Biochemist: How does an antibody grip a largely helical surface where small, nonpolar side chains lie beside aromatic and charged ones? The target is a bacterial antibiotic biosynthesis monooxygenase.

Its sequence: MIARTWRGATRARDAEEYLAYLHATGLPGYGATPGNRGVLALRRLEGDRAEFLLVTLWDSLEAIRRFAGDDVERAVFYPEDDRFLVAREERVSHYEVVFRGEGPGS

The starting antibody Fv: VH: EVQLVESGGGLVQPGGSLRLSCAASGFNLGGFFIHWVRQAPGKGLEWVASINTWVNITSYADSVKGRFTISADTSKNTAYLQMNSLRAEDTAVYYCARIMPGPPRLANPEENRYYWGQGTLVTVSS VL: DIQMTQSPSSLSASVGDRVTITCRASQSISNFLAWYQQKPGKAPKLLIYSTTKLQSGVPSRFSGSRSGTDFTLTISSLQPEDFATYYCQQFDYKGYRLTFGQGTKVEIK

Here is the predicted structure of the unmutated complex.
């Protein structure tokens, strides 16, 4: 299992609209790709910025290619990303998942 | 092959109820926007309801709010429109559609983001 | 709510004519605007998405453009198979709402 991570940031005032845009673009793209095992979209407000971290789980690099194309480390962008993002990773990071523990729940 | 097939249309009296089904194949229903759009005879397209199947957030046109309920059952790969308190003006062909609001990825501009079923006729008549 | 006012409601044209159809949004909207063609008894067929992008398999005589809140579908040289009704459609992804224009029937002269 491979974890794929991407970081970007918006202005704080754009955080909610950007999240709505993600639900229209990238998040369904993950959910529609065979071999995706899950998505965490994380957000932190830092002053006048909203930082986003997307952590996605995949069966293999082949599964990631179905989403990202042949250059698997290139970040996947949508046409309006430039309107929202004040900072972004152009290339993503991939990690081998070497352990995954389930919590006891609440 | 992505397909959407509507069923459950028919003749119903005013005040009655009907449940439409939209069976999806070629993709998993979860993670998409599913919509119902209707067209009365000789009239234009009218949006009825939408669901984001990932977060189960729904929206409705004012003309149907409180009477119609959109839902999805991902285990059956099927979306539904429950129609209650039907009126003559609800007579229409009802389409199920998968329409993603955003553009395709820049890396894959030919990604198909728009699929329509063939429609099912609902007639509300005494 | 966003309203899309489509004009004209109908038009008559000859094969070879240049045809333009306009949708005006009641307020500023994103570029998430689509154009459909519909023939009687059939589901709508997508022509243009994201305001200007031609759907795969659609002839290049179809094009889309935008000026402010005005969106335009152009058929550069009308063909016999283009006699149909055309709709614009926008999706407000913030409110999860679709809106269609009222339609434009293109008839043979």
């Amino acid at each position: 299992m491979i974890a794929r991570t991407w970081r970007g940031a918006t202005r704080a005032r754009d955080a909610e609209e950007y999240l709505a845009y993600l639900h229209a673009t990238g998040l369904p793209g993950y959910g529609a790709t065979p071999g995706n095992r899950g998505v965490l979209a994380l957000r932190r407000l830092e002053g006048d910025r909203a930082e986003f971290l997307l952590v996605t789980l995949w069966d293999s690099l082949e599964a990631i290619r179905r989403f990202a194309g042949d250059d698997v480390e290139r970040a996947v962008f949508y046409p309006e990303d430039d309107r929202f993002l004040v900072a972004r990773e152009e290339r993503v990071s991939h990690y081998e998942v070497v352990f995954r523990g389930e919590g006891p729940g609440s | 092959e992505v397909q959407l097939v509507e069923s459950g249309g028919g003749l119903v009296q005013p005040g009655g109820s009907l449940r439409l089904s939209c069976a999806a194949s070629g993709f998993n229903l979860g993670g998409f926007f599913i919509h119902w759009v209707r067209q009365a005879p000789g009239k234009g397209l009218e949006w009825v309801a939408s669901i984001n199947t990932w977060v189960n957030i729904t929206s409705y046109a004012d003309s149907v709010k409180g009477r119609f309920t959109i839902s999805a059952d991902t285990s059956k790969n099927t979306a539904y429109l429950q129609m209650n308190s039907l009126r003559a003006e609800d007579t229409a062909v009802y389409y199920c559609a998968r329409i993603m609001p955003g553009p395709p990825r820049l890396a894959n501009p030919e990604e198909n983001r728009y699929y329509w079923g063939q429609g099912t006729l609902v007639t509300v008549s005494s | 709510d966003i309203q899309m006012t489509q004009s004209p409601s109908s038009l008559s044209a000859s094969v070879g004519d240049r045809v333009t159809i306009t949708c005006r949004a009641s307020q500023s909207i994103s570029n998430f605007l689509a154009w459909y063609q519909q023939k009687p008894g059939k589901a709508p067929k997508l022509l243009i998405y994201s305001t200007t992008k031609l759907q795969s398999g659609v002839p290049s005589r179809f094009s889309g453009s935008r000026s402010g809140t005005d969106f335009t579908l152009t058929i550069s040289s009308l063909q016999p198979e283009d006699f149909a009704t055309y709709y614009c459609q926008q999706f407000d992804y913030k409110g999860y709402r679709l809106t269609f224009g009222q339609g434009t029937k293109v008839e043979i002269k």

Structural biologist: All structures and outcomes here are computed predictions, untested by experiment. Numbering is sequential along each chain. Initially, the heavy chain covers target L27, P28, G31, A32 and V39, while the light chain meets E17, A20, Y21, A24 and R83.

Biochemist: Heavy-chain M100 rests against target P28. What does M100->L do?

Structural biologist: It is predicted to be neutral, so the parent, our best design so far, stays. Leucine also meets P28, suggesting that either nonpolar side chain serves.

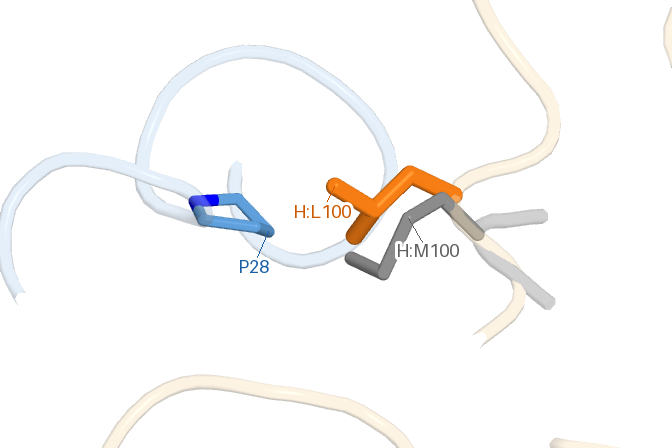
Heavy-chain M100->L beside target P28, with the old side chain gray, the new one orange and the target blue. Dashes in these pictures mark polar contacts in a single prediction; the description keeps to bonds found in a majority of the models.

Biochemist: And heavy-chain G31->E + R105->M + light-chain F32->I + K94->H? G31 grazes target P28, and R105 grazes R66, F67, V76 and F77. F32 contacts target Y21, and K94 forms a salt bridge with E17.

Structural biologist: Predicted affinity is lower. No reliable pose emerges, so the lost charge pair and aromatic ring are only possible causes.

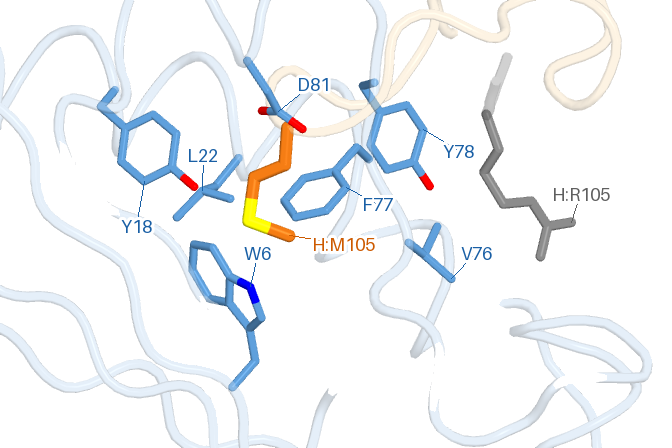
Heavy-chain R105->M, overlaid on the parent's pose, with target V76, F77 and Y78.

Biochemist: What about heavy-chain G31->I + P103->D + R113->I + light-chain Y93->W? The heavy-chain residues collectively brush target P28, T25 and Y78. Y93 hydrogen-bonds to target E17 and R83 and lies against A20, Y21 and A24.

Structural biologist: This is predicted to weaken binding greatly. Tryptophan lacks tyrosine's hydroxyl, which may matter, but the binder's placement is too uncertain to tell.

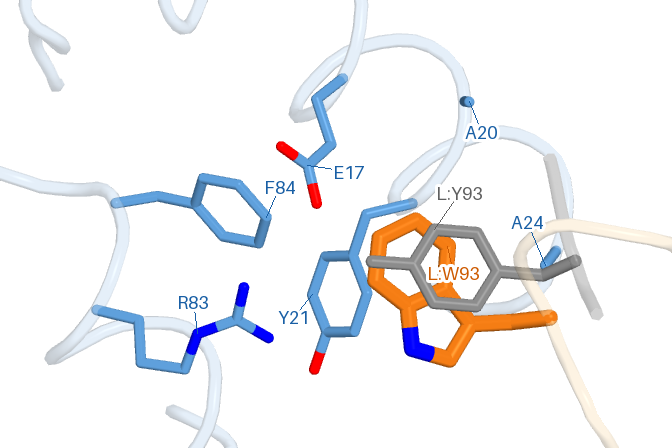
Light-chain Y93->W with target E17, Y21 and R83.

Biochemist: Take heavy-chain G30->D + F32->W + P104->I + L106->F. G30 skims target G31, F32 meets A32, and the others have no consistent partner.

Structural biologist: Predicted affinity is about the same, and the parent stays. W32 keeps target A32, I104 reaches G29 and F67, and F106 reaches W6, A75 and V92. The contacts don't explain why this added packing brings no gain.

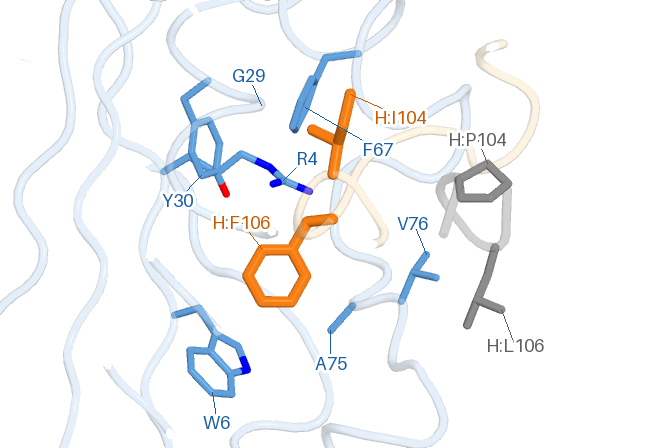
Heavy-chain L106->F + P104->I with target W6, G29, F67 and A75, the parent overlaid on the new pose.

Biochemist: How about heavy-chain F32->I + G102->N + R113->I + light-chain Y93->R? F32 meets target A32, G102 grazes A24 and T25, R113 grazes T25, and Y93 bridges E17 and R83.

Structural biologist: The modelled interface deteriorates sharply, leaving no trustworthy pose. An arginine near target R83 could be repelled, though that change isn't isolated.

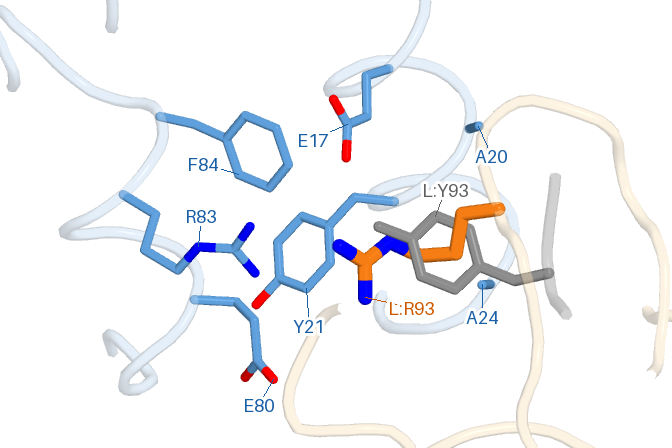
Light-chain Y93->R with target E17, E80 and R83.

Biochemist: And heavy-chain G102->Q alone, where glycine only skims target A24 and T25?

Structural biologist: It is predicted to boost binding greatly, and this design becomes the parent. Glutamine hydrogen-bonds to target Y21 and lies against T25 and Y78, apparently filling space that glycine leaves empty. Heavy-chain W54 also gains a hydrogen bond to the target's L27 backbone.

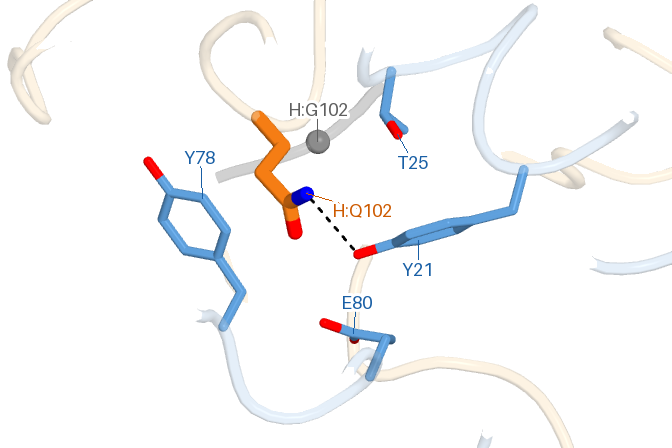
Heavy-chain G102->Q with target Y21, T25 and Y78, the previous parent overlaid on the new pose.

Biochemist: Heavy-chain P104 now sits against target G29, Y30 and F67. What follows from P104->L?

Structural biologist: Predicted affinity is much lower, with no dependable pose. Proline's ring may suit this parent's loop shape better than leucine does.

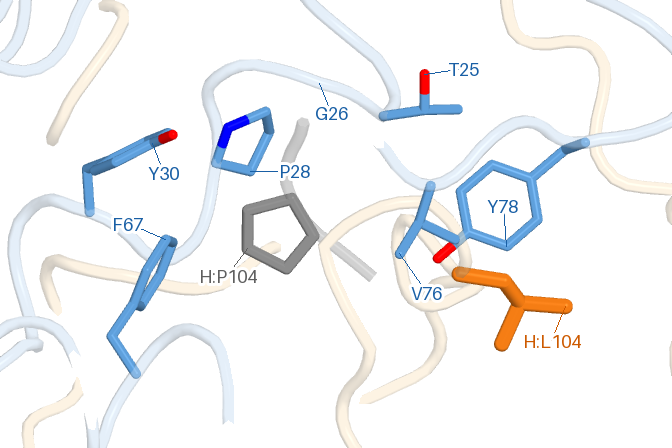
Heavy-chain P104->L, overlaid on the parent's pose, with target Y30 and F67.

Biochemist: Consider heavy-chain N28->T + G31->Y + L106->Y + light-chain Y96->G. N28 touches target A32, and G31 shares a backbone hydrogen bond with G29. L106 hydrogen-bonds through its backbone to target R4 and contacts W6, L54 and V92. Y96 covers target A20, H23 and A24.

Structural biologist: The combination is predicted to be beneficial and is carried forward. The pose shifts: Y31 meets target G31 and V39, Y106 meets R74, and T28 and G96 make no lasting contact. Heavy-chain F32 spreads onto target P28 and G31. The new aromatic packing may outweigh the losses, but no single change can be credited.

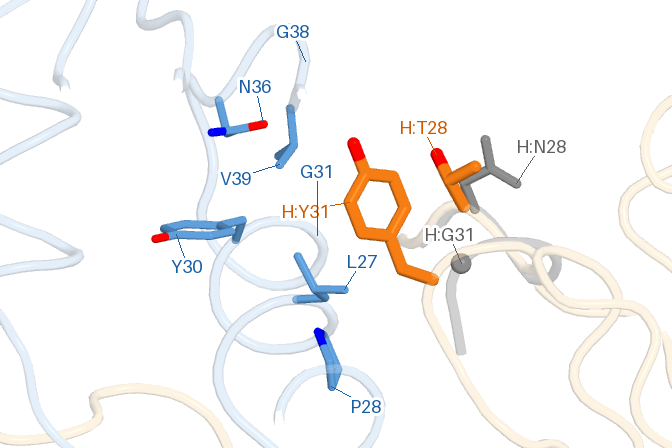
Heavy-chain G31->Y + N28->T with target P28, G31 and V39, the previous parent overlaid on the new pose.

Biochemist: With heavy-chain F32 covering target P28, G31 and A32, what does F32->L do?

Structural biologist: It is predicted to be strongly deleterious. Leucine retains only P28, probably because it cannot span these small residues as a broad ring does.

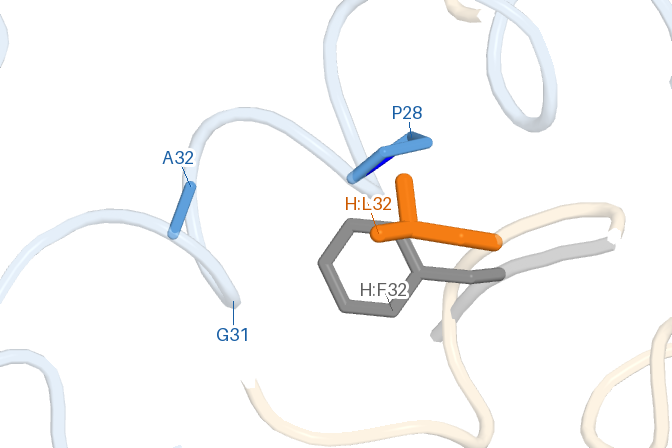
Heavy-chain F32->L with target P28, G31 and A32.

Biochemist: And heavy-chain Y31->L + F32->L + P104->M + light-chain S30->F? The aromatic pair covers target P28, G31, A32 and V39, P104 now contacts V76 and Y78, and S30 brushes E80.

Structural biologist: This is predicted to diminish binding severely, and the pose is unresolved. F32->L could suffice to explain it, so we learn little about the others.

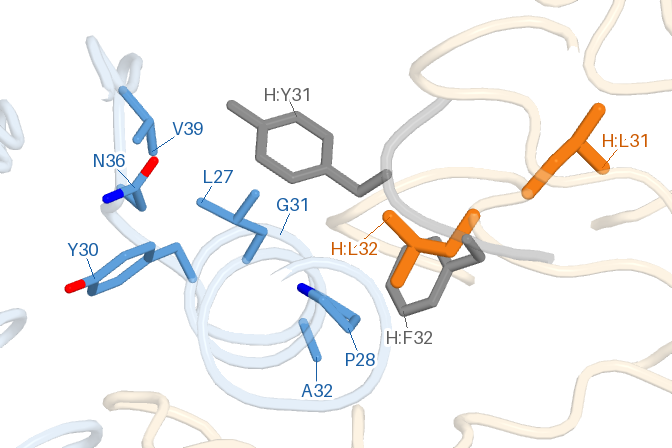
Heavy-chain Y31->L + F32->L, overlaid on the parent's pose, with target P28, G31, A32 and V39.

Biochemist: What of heavy-chain Q102->L + E110->P + E111->L + light-chain S30->G? Q102 hydrogen-bonds to target Y21 and touches P79, the glutamates lack stable contacts, and S30 grazes E80.

Structural biologist: Predicted affinity is far lower. L102 keeps target P79 but cannot hydrogen-bond to Y21. L111 reaches target G29, while heavy-chain M100 leaves P28. The missing bond may contribute, as might proline's constraint on the loop.

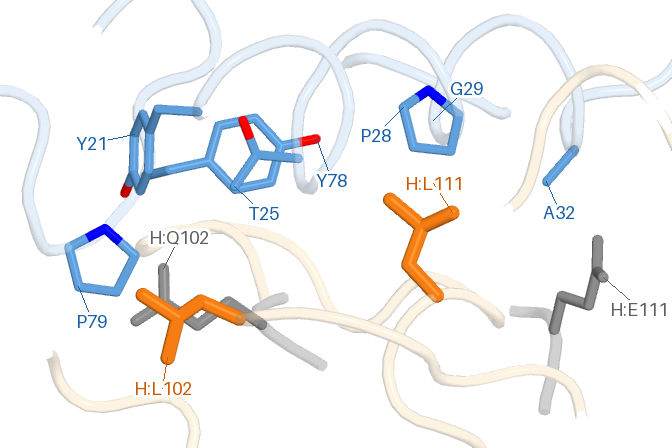
Heavy-chain Q102->L + E111->L with target Y21, G29 and P79.

Biochemist: How does heavy-chain Y31->G + P101->I + P104->R + light-chain G96->F fare? Y31 contacts target G31 and V39, P101 skims A24, P104 meets V76 and Y78, and G96 has no regular partner.

Structural biologist: It is predicted to strengthen binding and becomes the parent. In a shifted pose, R104 lies along target F77 and Y78, pairs backbones with F77, hydrogen-bonds to the Y78 and P79 backbone, and forms a salt bridge with D82, although positive R88 is close. I101 meets target T25, and F96 covers H23 and A24. Arginine's long stem and charged tip plausibly suit this aromatic and acidic patch, but the gain belongs to the whole set. Heavy-chain Q102 loses its bond to target Y21, and heavy-chain F32 leaves P28 and G31, so those contacts seem pose-dependent.

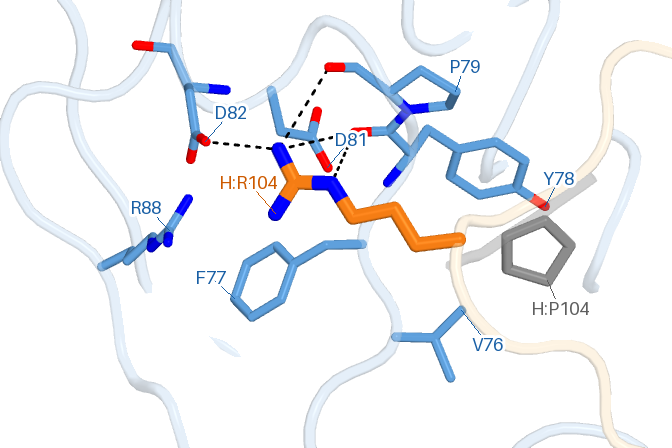
Heavy-chain P104->R with target F77, Y78, P79, D82 and R88.

Biochemist: Light-chain Y93 still hydrogen-bonds to target E17 and R83, and rests on Y21 and F84. What about Y93->Q?

Structural biologist: The modelled interface deteriorates greatly. Glutamine keeps only Y21. Though polar, it probably lacks the reach and flat surface that let tyrosine bond and pack at once.

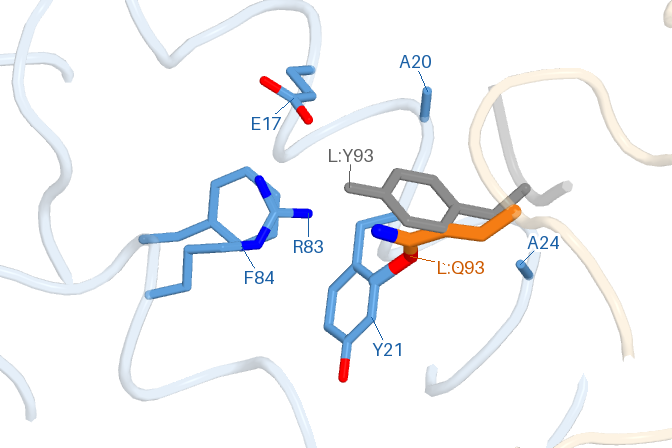
Light-chain Y93->Q with target E17, Y21, R83 and F84.

Biochemist: And heavy-chain G30->E + G31->L + F33->Y + light-chain F96->D? The glycines lightly touch the target around G31, F33 contacts A24 and P28, and F96 covers H23 and A24.

Structural biologist: Predicted affinity is lower, so the parent stays. L31 meets target G31, and Y33 keeps P28 while hydrogen-bonding to the H23 backbone. Neither acidic residue finds a lasting partner, and losing the F96 ring may outweigh the gains.

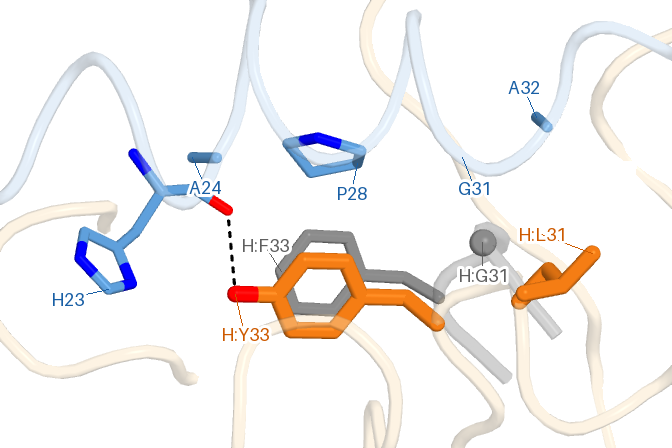
Heavy-chain F33->Y + G31->L with target H23, P28 and G31.

Biochemist: Which design is best overall?

Structural biologist: The one carrying heavy-chain N28->T + P101->I + G102->Q + P104->R + L106->Y + light-chain Y96->F. Its predicted affinity is far higher than at the start, and its interface is modelled with confidence.

Its sequence: VH: EVQLVESGGGLVQPGGSLRLSCAASGFTLGGFFIHWVRQAPGKGLEWVASINTWVNITSYADSVKGRFTISADTSKNTAYLQMNSLRAEDTAVYYCARIMIQPRRYANPEENRYYWGQGTLVTVSS VL: DIQMTQSPSSLSASVGDRVTITCRASQSISNFLAWYQQKPGKAPKLLIYSTTKLQSGVPSRFSGSRSGTDFTLTISSLQPEDFATYYCQQFDYKGFRLTFGQGTKVEIK

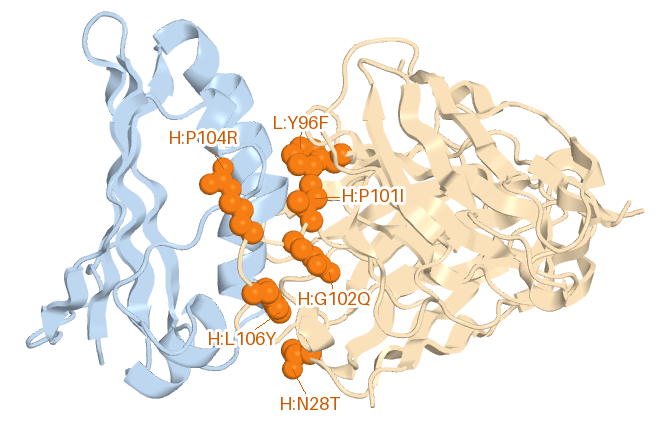
The final complex, with the target pale blue, the binder pale orange and side chains that differ from the start as orange spheres.

Biochemist: So what does this target want from a binder?

Structural biologist: The predictions favor tyrosine at light-chain 93, bridging target E17 and R83; glutamine at heavy-chain 102; and an aromatic ring at heavy-chain 32, against target A32. Single changes support each, though only in the parent concerned.

Combined changes suggest arginine at heavy-chain 104 for target F77 through D82, isoleucine at heavy-chain 101 against T25, and phenylalanine at light-chain 96 over H23 and A24. Heavy-chain W54, never varied, adds packing and a hydrogen bond to the target's L27 backbone.

The predictions discourage removing the rings at heavy-chain 32 and light-chain 93, or assuming that leucine can replace a loop proline. They favor rings over the small helical residues and polar groups that reach their partners, while extra nonpolar contact alone promises no gain.